# An antibody Fv against a PRC-barrel domain protein

The target is a PRC-barrel domain-containing protein from Nitrososphaerota.

Target sequence: MDPEQLLFERDRLMNRRVISSDLHEIGNIIAVDEDSLIILRDAENQYRIPKSRARAFIDNDLLVDFRLNDLLLIELASLSYVL

Starting Fv, numbered sequentially along each chain: VH: QVQLVQSGAEVKKPGSSVKVSCKASGGSLRSLVLSWVRQAPGQGLEWMGWILPALGITNYAQKFQGRVIITADESSNTAYMELNSLKSEDTAVYYCAKNRLFRDSYTGRLHIVVLDIWGQGTMVTVSS VL: DIVLTQTPLSLPVSLGDQASISCRSSQSLLHSDGNSYLHWYLQKPGQSPKLLIYKASNRYSGVPDRFSGSGSGTDFTLKISRVEAEDLGVYFCSQQVQDTAATFGAGTKLELK

Structure prediction before any mutation:
């Protein structure tokens, strides 16, 4: 992959609002790693999600393929390791 | 901006099926929510359902549950509506239309709300 | 199901008249964000519907300012201050929110006397 394309993808993703598959606001992207997105929710909680879960831009928001409750259930199941 | 172009008129026999296409241009189908709406001759508008193509998620009107299948093919940038077990009362113009989303300022949730861009319509006639 | 009742079903006018069309909802369309999710479409003869007014009172892009929408909750009105020939056709009110089946009123035909 062209290094400049990788930079464009990161720039397009940074600060982007993220919405769930049921269209709830999850948070905003604060960091982009090689394979992951870091999302800040409610100014306090950070979540690492795989880039493969991002599916499209809808109305300038990044649509992911899981529901908000799916994220919260994963957090509860992995309390020590969610971030 | 986004434009929606539908397949041509069809004449069908009762008991058969019809599949109407809706090709998007000027934008990716993956970035849209699309509804299907029909109008019997001289009658009002009837919503059939919507699809969120990026995830393949659909929502159908109760009246059409079990008879309608809405799909999308991202490679051709085309959505489809299939209506099965046709009856004469299914004679109508079938429209695809793009939903415009609105953010609830209190919760931040996006709502699938209004139909701002419409295809030209496809006449489907069901007659013996 | 939310039922939208339009009145009148037929509205004969002369060009230059003011026209007023009513839409009543069986349930409140007022959302927590303070907006009422009621929309108006015009379908001219032989054409697909076109959006005129969204969320009760907002004119869609390119819609002349002689069209205005008002109302909240269950009672809504579309007004045309001076009817022109291009305004003739059928007007539909509609409601749609993600988890609710979208519905349309039966339509009001605006036609010449």
């Amino acid at each position: 992959m062209d290094p400049e394309q990788l930079l464009f993808e990161r720039d397009r993703l940074m600060n982007r609002r993220v919405i769930s598959s049921d269209l709830h606001e999850i948070g905003n992207i604060i960091a982009v790693d090689e394979d992951s997105l870091i999302i800040l929710r409610d100014a306090e909680n950070q979540y690492r999600i795989p880039k493969s879960r991002a599916r499209a831009f809808i109305d300038n928001d990044l649509l992911v393929d899981f529901r908000l409750n799916d994220l919260l259930l994963i957090e509860l199941a992995s309390l020590s390791y969610v971030l | 901006q986004v434009q929606l172009v539908q397949s041509g008129a069809e004449v069908k026999k009762p008991g058969s099926s019809v599949k109407v296409s809706c090709k998007a241009s000027g934008g990716s189908l993956r970035s849209l929510v699309l509804s299907w709406v029909r109008q019997a001759p001289g009658q009002g508008l009837e919503w059939m359902g919507w699809i969120l193509p990026a995830l393949g998620i659909t929502n159908y009107a109760q009246k059409f549950q079990g008879r309608v299948i809405i799909t999308a093919d991202e490679s051709s940038n085309t959505a489809y509506m299939e209506l099965n077990s046709l009856k004469s009362e299914d004679t109508a113009v079938y429209y695809c239309a793009k939903n415009r989303l609105f953010r609830d300022s209190y919760t931040g949730r996006l709502h699938i709300v209004v139909l701002d861009i419409w295809g030209q319509g496809t006449m489907v006639t069901v007659s013996s | 199901d939310i039922v939208l009742t339009q009145t009148p079903l037929s509205l004969p006018v002369s060009l230059g008249d003011q026209a007023s069309i009513s839409c009543r909802s069986s349930q409140s369309l007022l959302h927590s964000d303070g907006n009422s999710y009621l929309h108006w479409y015009l379908q001219k003869p032989g054409q697909s519907p076109k959006l005129l007014i969204y969320k009760a009172s907002n004119r869609y892009s390119g819609v002349p300012d002689r069209f205005s929408g008002s109302g909240s909750g269950t009672d809504f009105t579309l007004k045309i201050s001076r009817v022109e020939a291009e305004d003739l056709g059928v007007y539909f009110c509609s409601q749609q929110v993600q988890d609710t089946a979208a519905t349309f009123g039966a339509g009001t035909k605006l036609e010449l006397k």

All structures and binding outcomes here are predicted by computation rather than measured.

## Variant 1: heavy I57V and R103I

Should I57V and R103I be adopted, the target is predicted to be held far more weakly. In the parent, heavy Ile57 in CDR-H2 only grazes target Ser21. Heavy Arg103 in CDR-H3 forms a salt bridge with target Asp61 and lies against target Arg17 despite their like charges. Isoleucine cannot keep that bridge, a plausible cost, but the variant yields no reliable pose to examine. The starting design remains the parent.

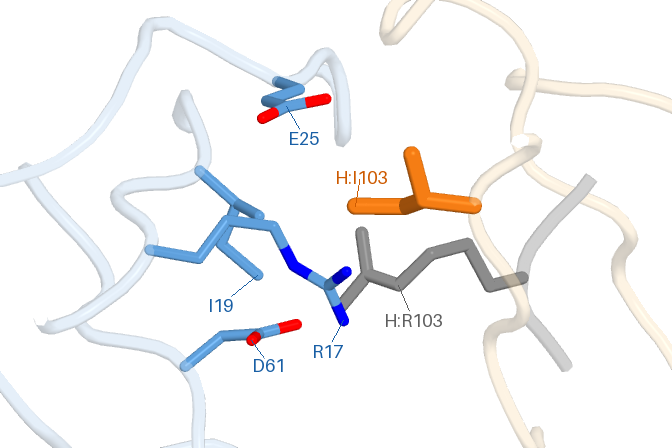
Heavy R103I near target Arg17, Glu25 and Asp61, with the old side chain gray, the new one orange and target residues blue. In every panel, a dashed line is a polar contact in that particular model; the text counts only contacts that most of the models share.

## Variant 2: heavy L32Y, R103K and I112V

The predicted effect of L32Y, R103K and I112V is a large drop in target engagement. Heavy Leu32 in CDR-H1 brushes target Ile58, and heavy Ile112 in CDR-H3 rests against target Leu23. Tyrosine adds bulk, valine removes a carbon, and lysine keeps the charge of heavy Arg103 without its broad guanidinium group. No dependable complex emerges to distinguish these effects, and the parent stays.

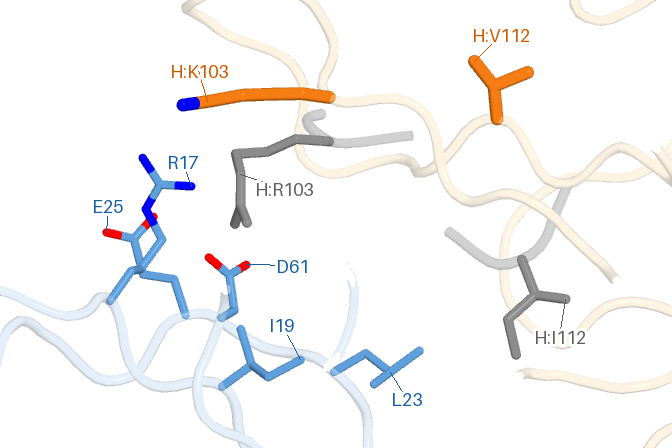
Heavy R103K and I112V laid onto the parent's pose, near target Arg17, Leu23 and Asp61.

## Variant 3: heavy L32F and L110V

Our calculations indicate that L32F with L110V strongly disfavors complex formation. Heavy Leu110 in CDR-H3 contacts target Ile19 and makes a backbone-to-backbone hydrogen bond with target Leu23. Valine may be too short for this hydrophobic patch, or heavy position 32 may lack room for a ring. The binding mode is unresolved, and neither substitution is kept.

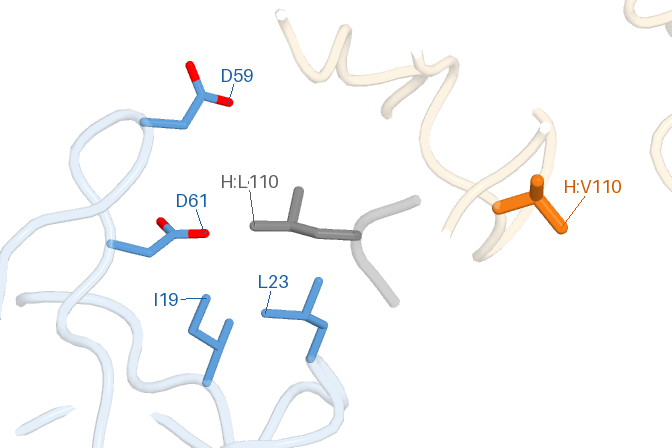
Heavy L110V laid onto the parent's pose, near target Ile19 and Leu23.

## Variant 4: heavy S31N and V33I

The expected effect of S31N and V33I on affinity is beneficial. Both lie in CDR-H1. Heavy Asn31 keeps serine's hydrogen bond to the backbone of target Phe57 and adds packing against that residue. Heavy Ile33 reaches target Ile58, whereas valine had no steady contact.

In CDR-H3, heavy Lys98 gains a salt bridge to target Asp59, while heavy Leu101 meets target Ile58 and hydrogen-bonds to Asp59 through its backbone. The slightly larger side chains may together seat both loops better. This variant becomes the parent.

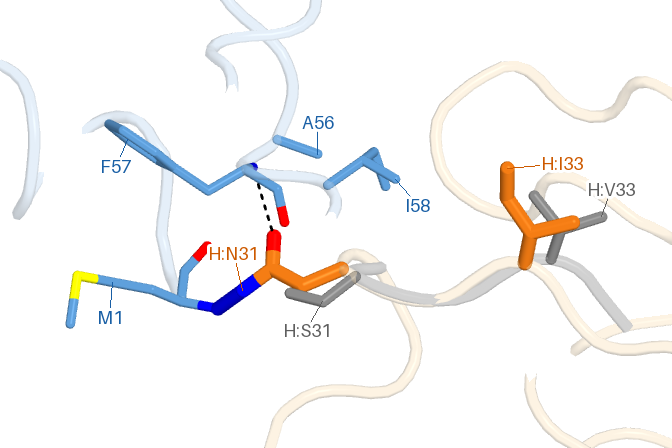
Heavy S31N and V33I beside target Ala56, Phe57 and Ile58.

## Variant 5: heavy R100T and R103K

Consider R100T with R103K, a pair predicted to worsen binding greatly. In CDR-H3, heavy Thr100 hydrogen-bonds to target Asp59, which arginine only skimmed. However, heavy Arg103, which in this parent contacts target Arg17 and forms a salt bridge with Glu25, gives way to a lysine lying against Asp59. Heavy Leu110 also loses target Glu25, and heavy Arg109 loses its hydrogen bond to the backbone of target Asp22. The new bond apparently cannot offset these losses, and the parent stands.

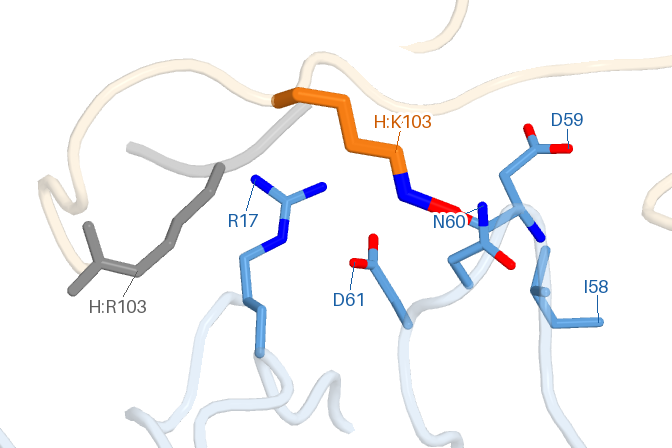
Heavy R103K near target Arg17 and Asp59, with the parent laid onto the variant's pose.

## Variant 6: heavy L101V and R103K

With L101V and R103K, the Fv is predicted to bind much more loosely. Valine shortens the heavy-chain side chain that meets target Ile58, and lysine again replaces the arginine paired with target Glu25. No credible pose results, so the parent is retained. Every replacement of heavy Arg103 has accompanied a large predicted loss, although none was made alone.

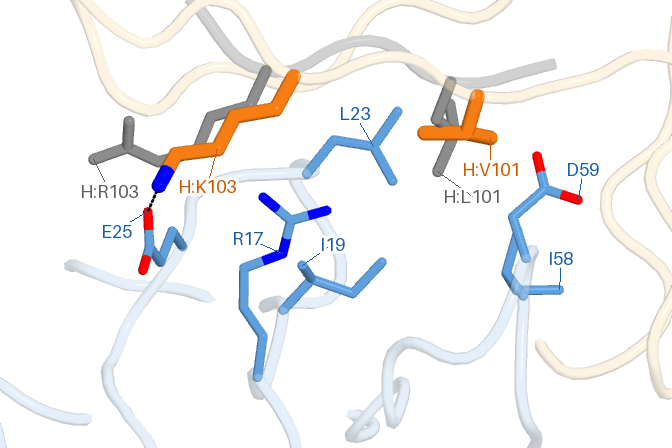
Heavy L101V and R103K near target Arg17, Glu25, Ile58 and Asp59.

## Variant 7: heavy I33Y and L110M

Should I33Y and L110M be adopted, a far weaker hold on the target is expected. Heavy Tyr33 contacts target Leu23 instead of Ile58. Heavy Met110 keeps target Ile19 and Leu23 but exchanges His24 and Glu25 for Asp59. Heavy Arg103 gains a salt bridge to target Asp61, yet heavy Lys98 and Leu101 lose their bonds to Asp59. Disruption around target Ile58 and Asp59 is a likely cost, and the pair is dropped.

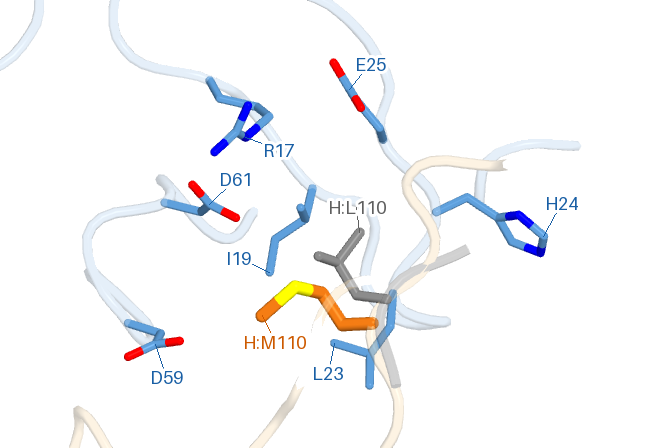
Heavy L110M among target Ile19, Leu23, His24, Glu25 and Asp59.

## Variant 8: heavy S28G and L101I

Predicted target engagement falls with S28G and L101I. Heavy position 28 in CDR-H1 has no steady target contact either way, and heavy Ile101 keeps leucine's interactions with target Ile58 and Asp59. The pose shifts, however. Heavy Ile33 and Trp50 meet target Leu23 and the heavy Phe102 backbone bonds to target Arg17, while heavy Asn31 loses its packing with target Phe57 and heavy Arg103 loses target Glu25. Glycine's flexibility or isoleucine's branching may reshape a loop. The parent is unchanged.

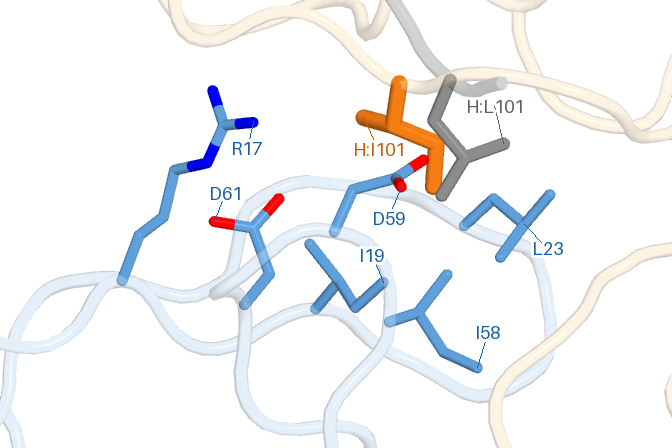
Heavy L101I near target Ile58 and Asp59.

## Variant 9: heavy R30V and K98N

Our calculations indicate that R30V with K98N strongly disfavors the complex. In this parent, heavy Arg30 in CDR-H1 only brushes target Arg55, Ala56 and Ile58, and valine still grazes Ala56. Neutral heavy Asn98 gives up the salt bridge to target Asp59 and finds no steady partner, while heavy Leu110 loses target Glu25. The missing bridge is the likelier cause, though it is not isolated. Both substitutions are discarded.

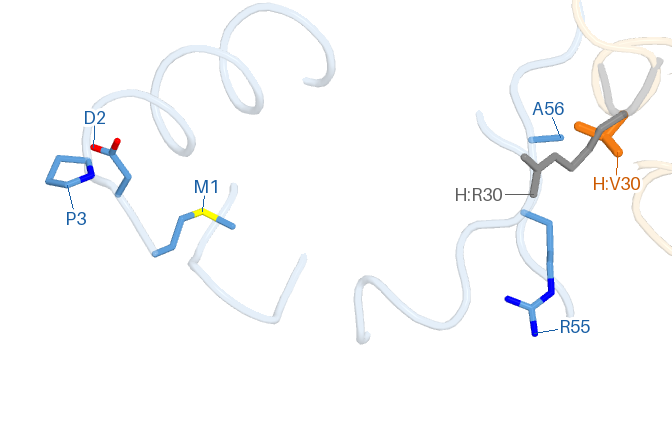
Heavy R30V near target Arg55 and Ala56.

## Variant 10: heavy R100K, L101I and L110M

The computed effect of R100K, L101I and L110M on affinity is detrimental. Heavy Lys100 skims target Asp59 as arginine did, and heavy Ile101 extends its packing from target Ile58 to Asp59 and Asp61. Heavy Met110 again keeps target Ile19 and Leu23 while losing His24 and Glu25, which suggests that a slender, flexible side chain covers this patch less well. The parent stays.

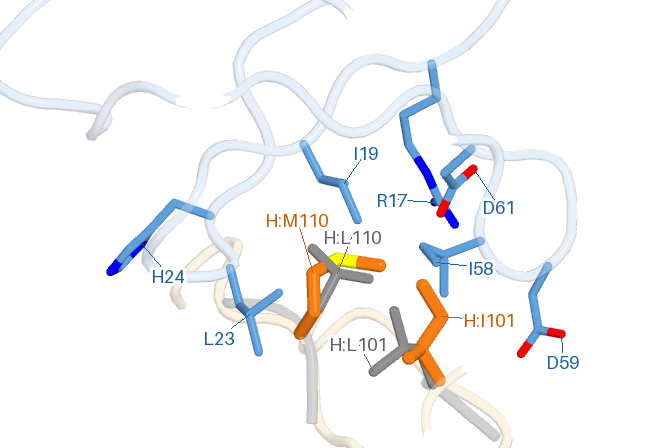
Heavy L101I and L110M near target Ile19, Leu23, His24, Ile58 and Asp59.

## Variant 11: heavy S28V and L101F

Consider S28V with L101F, which is expected to worsen binding sharply. Heavy Ser28 has no steady contact to lose, whereas phenylalanine puts a rigid ring where heavy Leu101 meets target Ile58. The variant cannot be placed reliably and is set aside. Smaller, isomeric and larger replacements have all accompanied predicted losses, hinting that leucine's shape suits this site.

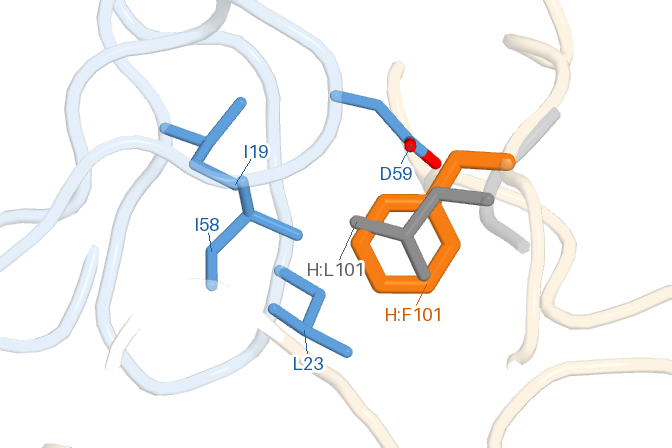
Heavy L101F near target Ile58 and Asp59.

## Variant 12: heavy R30W and R109H

As for R30W and R109H, the modelled Fv binds much more loosely. Heavy Arg109 in CDR-H3 lies against target His24 and hydrogen-bonds to the backbone of Asp22. Histidine is shorter and mostly neutral, while tryptophan adds bulk at the lightly engaged heavy position 30. Without a trustworthy pose, either could be responsible, and the parent is kept.

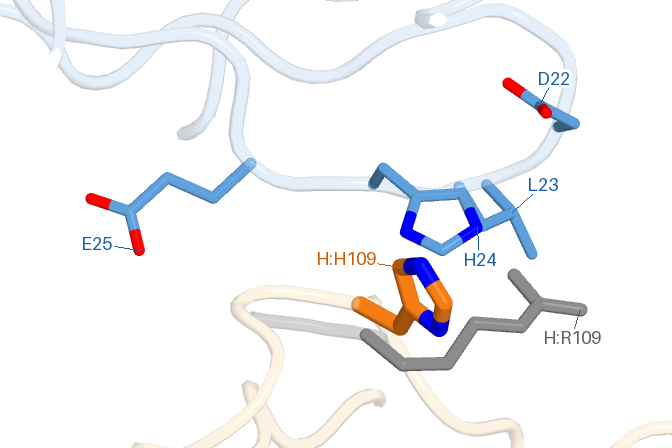
Heavy R109H laid onto the parent's pose, near target Asp22 and His24.

## Variant 13: heavy G108R and L110F

Should G108R and L110F be adopted, the target is predicted to be held more tightly. Heavy Arg108 in CDR-H3 preserves glycine's backbone hydrogen bond with target Glu25, packs against it, and adds salt bridges to Glu25 and Asp42. Heavy Phe110 retains leucine's contacts and also reaches target Arg17.

Charge pairing and broader coverage appear to outweigh the costs. Heavy Arg108 and Arg30 approach the like charges of target Arg41 and Arg55, respectively, heavy Arg103 loses its packing with target Arg17, and heavy Arg109 loses its bond to target Asp22. This variant becomes the parent.

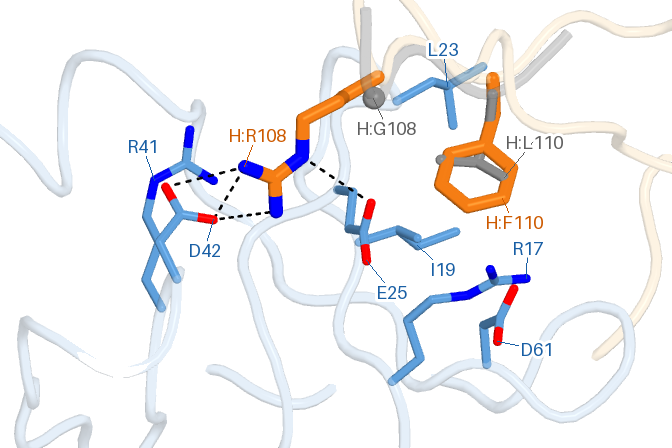
Heavy G108R and L110F near target Arg17, Ile19, Leu23, Glu25, Arg41 and Asp42.

## Variant 14: heavy N31S, R108K and F110N

Predicted engagement is greatly reduced by N31S, R108K and F110N. Heavy Ser31 loses the hydrogen bond to target Phe57, and heavy Lys108 merely grazes target Glu25, without salt bridges. Small, polar heavy Asn110 makes no steady contact where phenylalanine covered target Ile19 and Leu23. The pose shifts, bringing heavy Ile33 and Trp50 onto target Leu23, which apparently cannot replace the lost anchors. The parent stands.

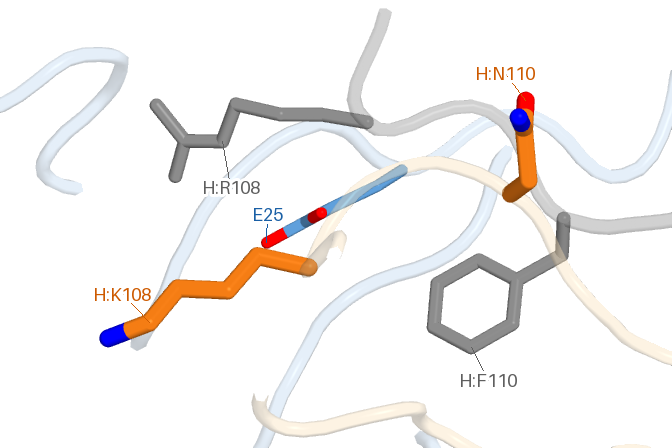
Heavy R108K and F110N with target Glu25, the parent laid onto the variant's pose.

## Variant 15: heavy R30I, L52I and V114L

Our calculations indicate that R30I, L52I and V114L together favor complex formation. Heavy Ile30 surrenders the hydrogen bond that arginine makes in this parent to the backbone of target Arg55, but also removes a like-charge pairing. Heavy Ile52 in CDR-H2 touches target Leu63 more lightly than leucine did, and heavy position 114 in CDR-H3 still has no steady contact.

The gains lie elsewhere. Heavy Ala54 packs against target Arg55 and bonds to it through its backbone, and heavy Arg100 forms a salt bridge with target Asp59, although heavy Phe110 loses target His24. Relieved repulsion may contribute, but Variant 9 shows that removing heavy Arg30 does not guarantee a gain. This variant becomes the parent.

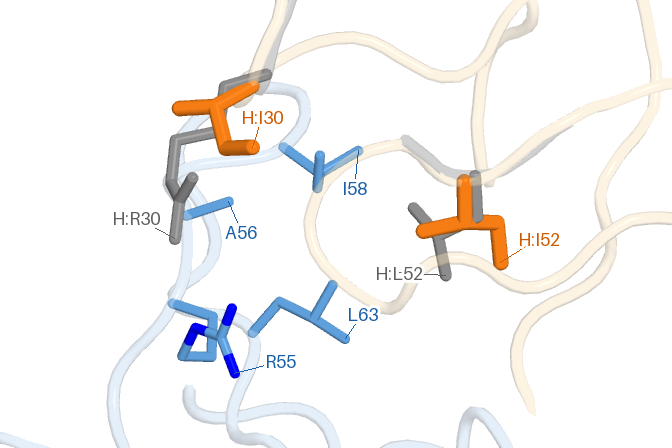
Heavy R30I and L52I near target Arg55, Ala56, Ile58 and Leu63.

## Variant 16: heavy L32P and R109G

The expected effect of L32P and R109G on affinity is severely detrimental. Proline constrains the CDR-H1 backbone beside target Ile58, and glycine removes the side chain that rests against target His24. No convincing pose is found, as with every replacement of heavy Leu32 or Arg109. These residues may help shape their loops, though neither was changed alone. The parent stays.

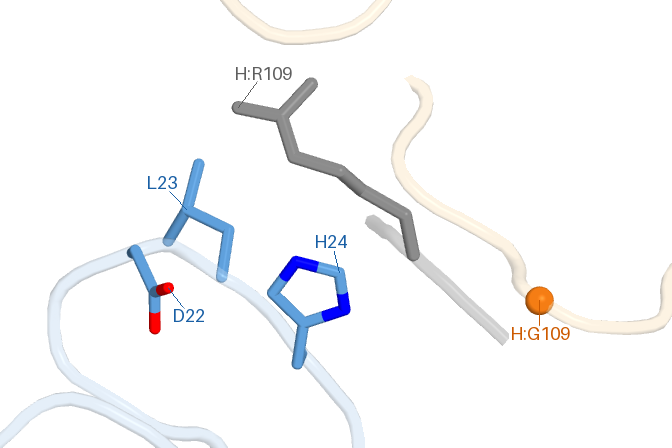
Heavy R109G laid onto the parent's pose, near target Asp22, Leu23 and His24.

## Variant 17: heavy R100K and I112P

Consider R100K with I112P, which is predicted to leave binding about the same. Heavy Lys100 loses the salt bridge to target Asp59, heavy Pro112 keeps isoleucine's contact with target Leu23, and heavy Phe110 regains target His24. The bridge may be dispensable, or its loss may be offset. The parent is retained.

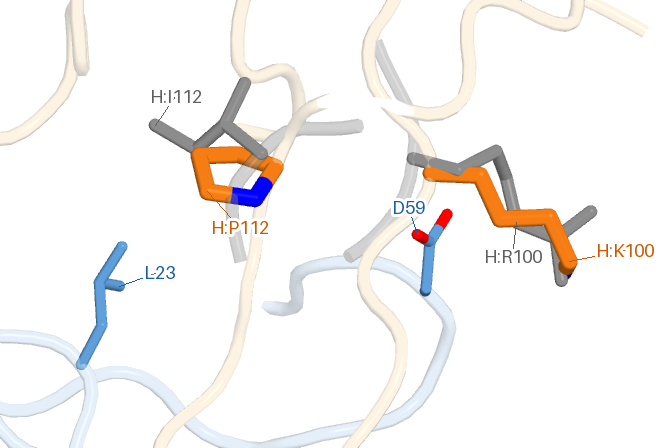
Heavy R100K and I112P with target Asp59 and Leu23.

## Variant 18: heavy F102L, H111D and I112P

With F102L, H111D and I112P, the Fv is expected to bind much like the parent. Heavy positions 102 and 111 in CDR-H3 have no steady target contact before or after, and proline again meets target Leu23. Heavy Arg100 loses its bridge to target Asp59 and heavy Arg103 its packing with target Glu25, at little apparent cost. The parent is unchanged.

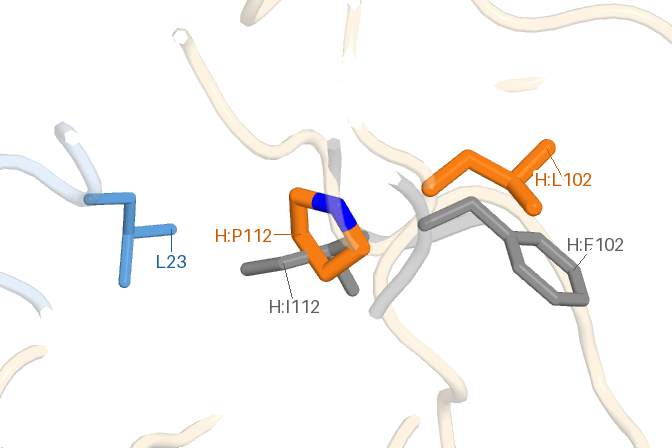
Heavy F102L and I112P with target Leu23.

## What the target asks of a binder

The best design is Variant 15, which carries heavy R30I, S31N, V33I, L52I, G108R, L110F and V114L. It is predicted to bind far better than the starting Fv, with a confidently modelled interface.

Final sequence: VH: QVQLVQSGAEVKKPGSSVKVSCKASGGSLINLILSWVRQAPGQGLEWMGWIIPALGITNYAQKFQGRVIITADESSNTAYMELNSLKSEDTAVYYCAKNRLFRDSYTRRFHIVLLDIWGQGTMVTVSS VL: DIVLTQTPLSLPVSLGDQASISCRSSQSLLHSDGNSYLHWYLQKPGQSPKLLIYKASNRYSGVPDRFSGSGSGTDFTLKISRVEAEDLGVYFCSQQVQDTAATFGAGTKLELK

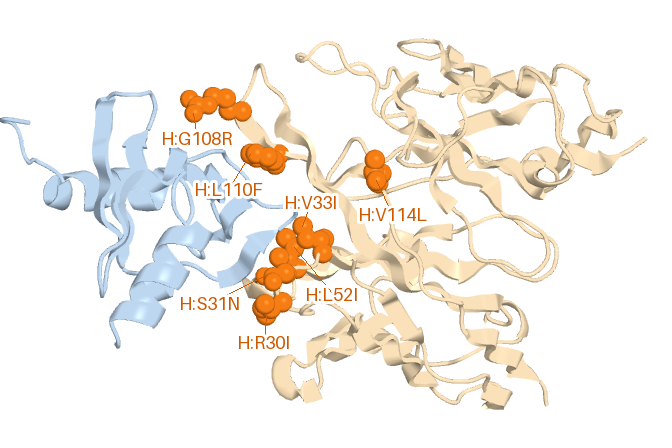
The final complex, with the target pale blue, the Fv pale orange and side chains that differ from the start as orange spheres.

The predictions favor hydrophobic side chains of well-matched shape: heavy Phe110 over target Ile19 and Leu23, and heavy Ile33 and Leu101 against target Ile58. Heavy Leu55 covers target Ser21, Arg55, Leu63 and Asp65 in both the starting and final designs, but was never varied. Heavy Asn31 supplies a hydrogen bond to the backbone of target Phe57.

They also favor positive charge facing the target's carboxylates: heavy Lys98 at Asp59, Arg103 at Glu25, and Arg108 at Glu25 and Asp42. Heavy position 30, beside target Arg55, accommodates neutral isoleucine. Heavy positions 100, 102, 111 and 112 tolerate some changes.

The predictions discourage lysine at heavy 103 or 108, a neutral residue at 98, tyrosine at 33, valine, methionine or asparagine at 110, and the tested replacements of Leu32, Leu101 and Arg109. Because every variant combines substitutions, each single-position preference remains an inference.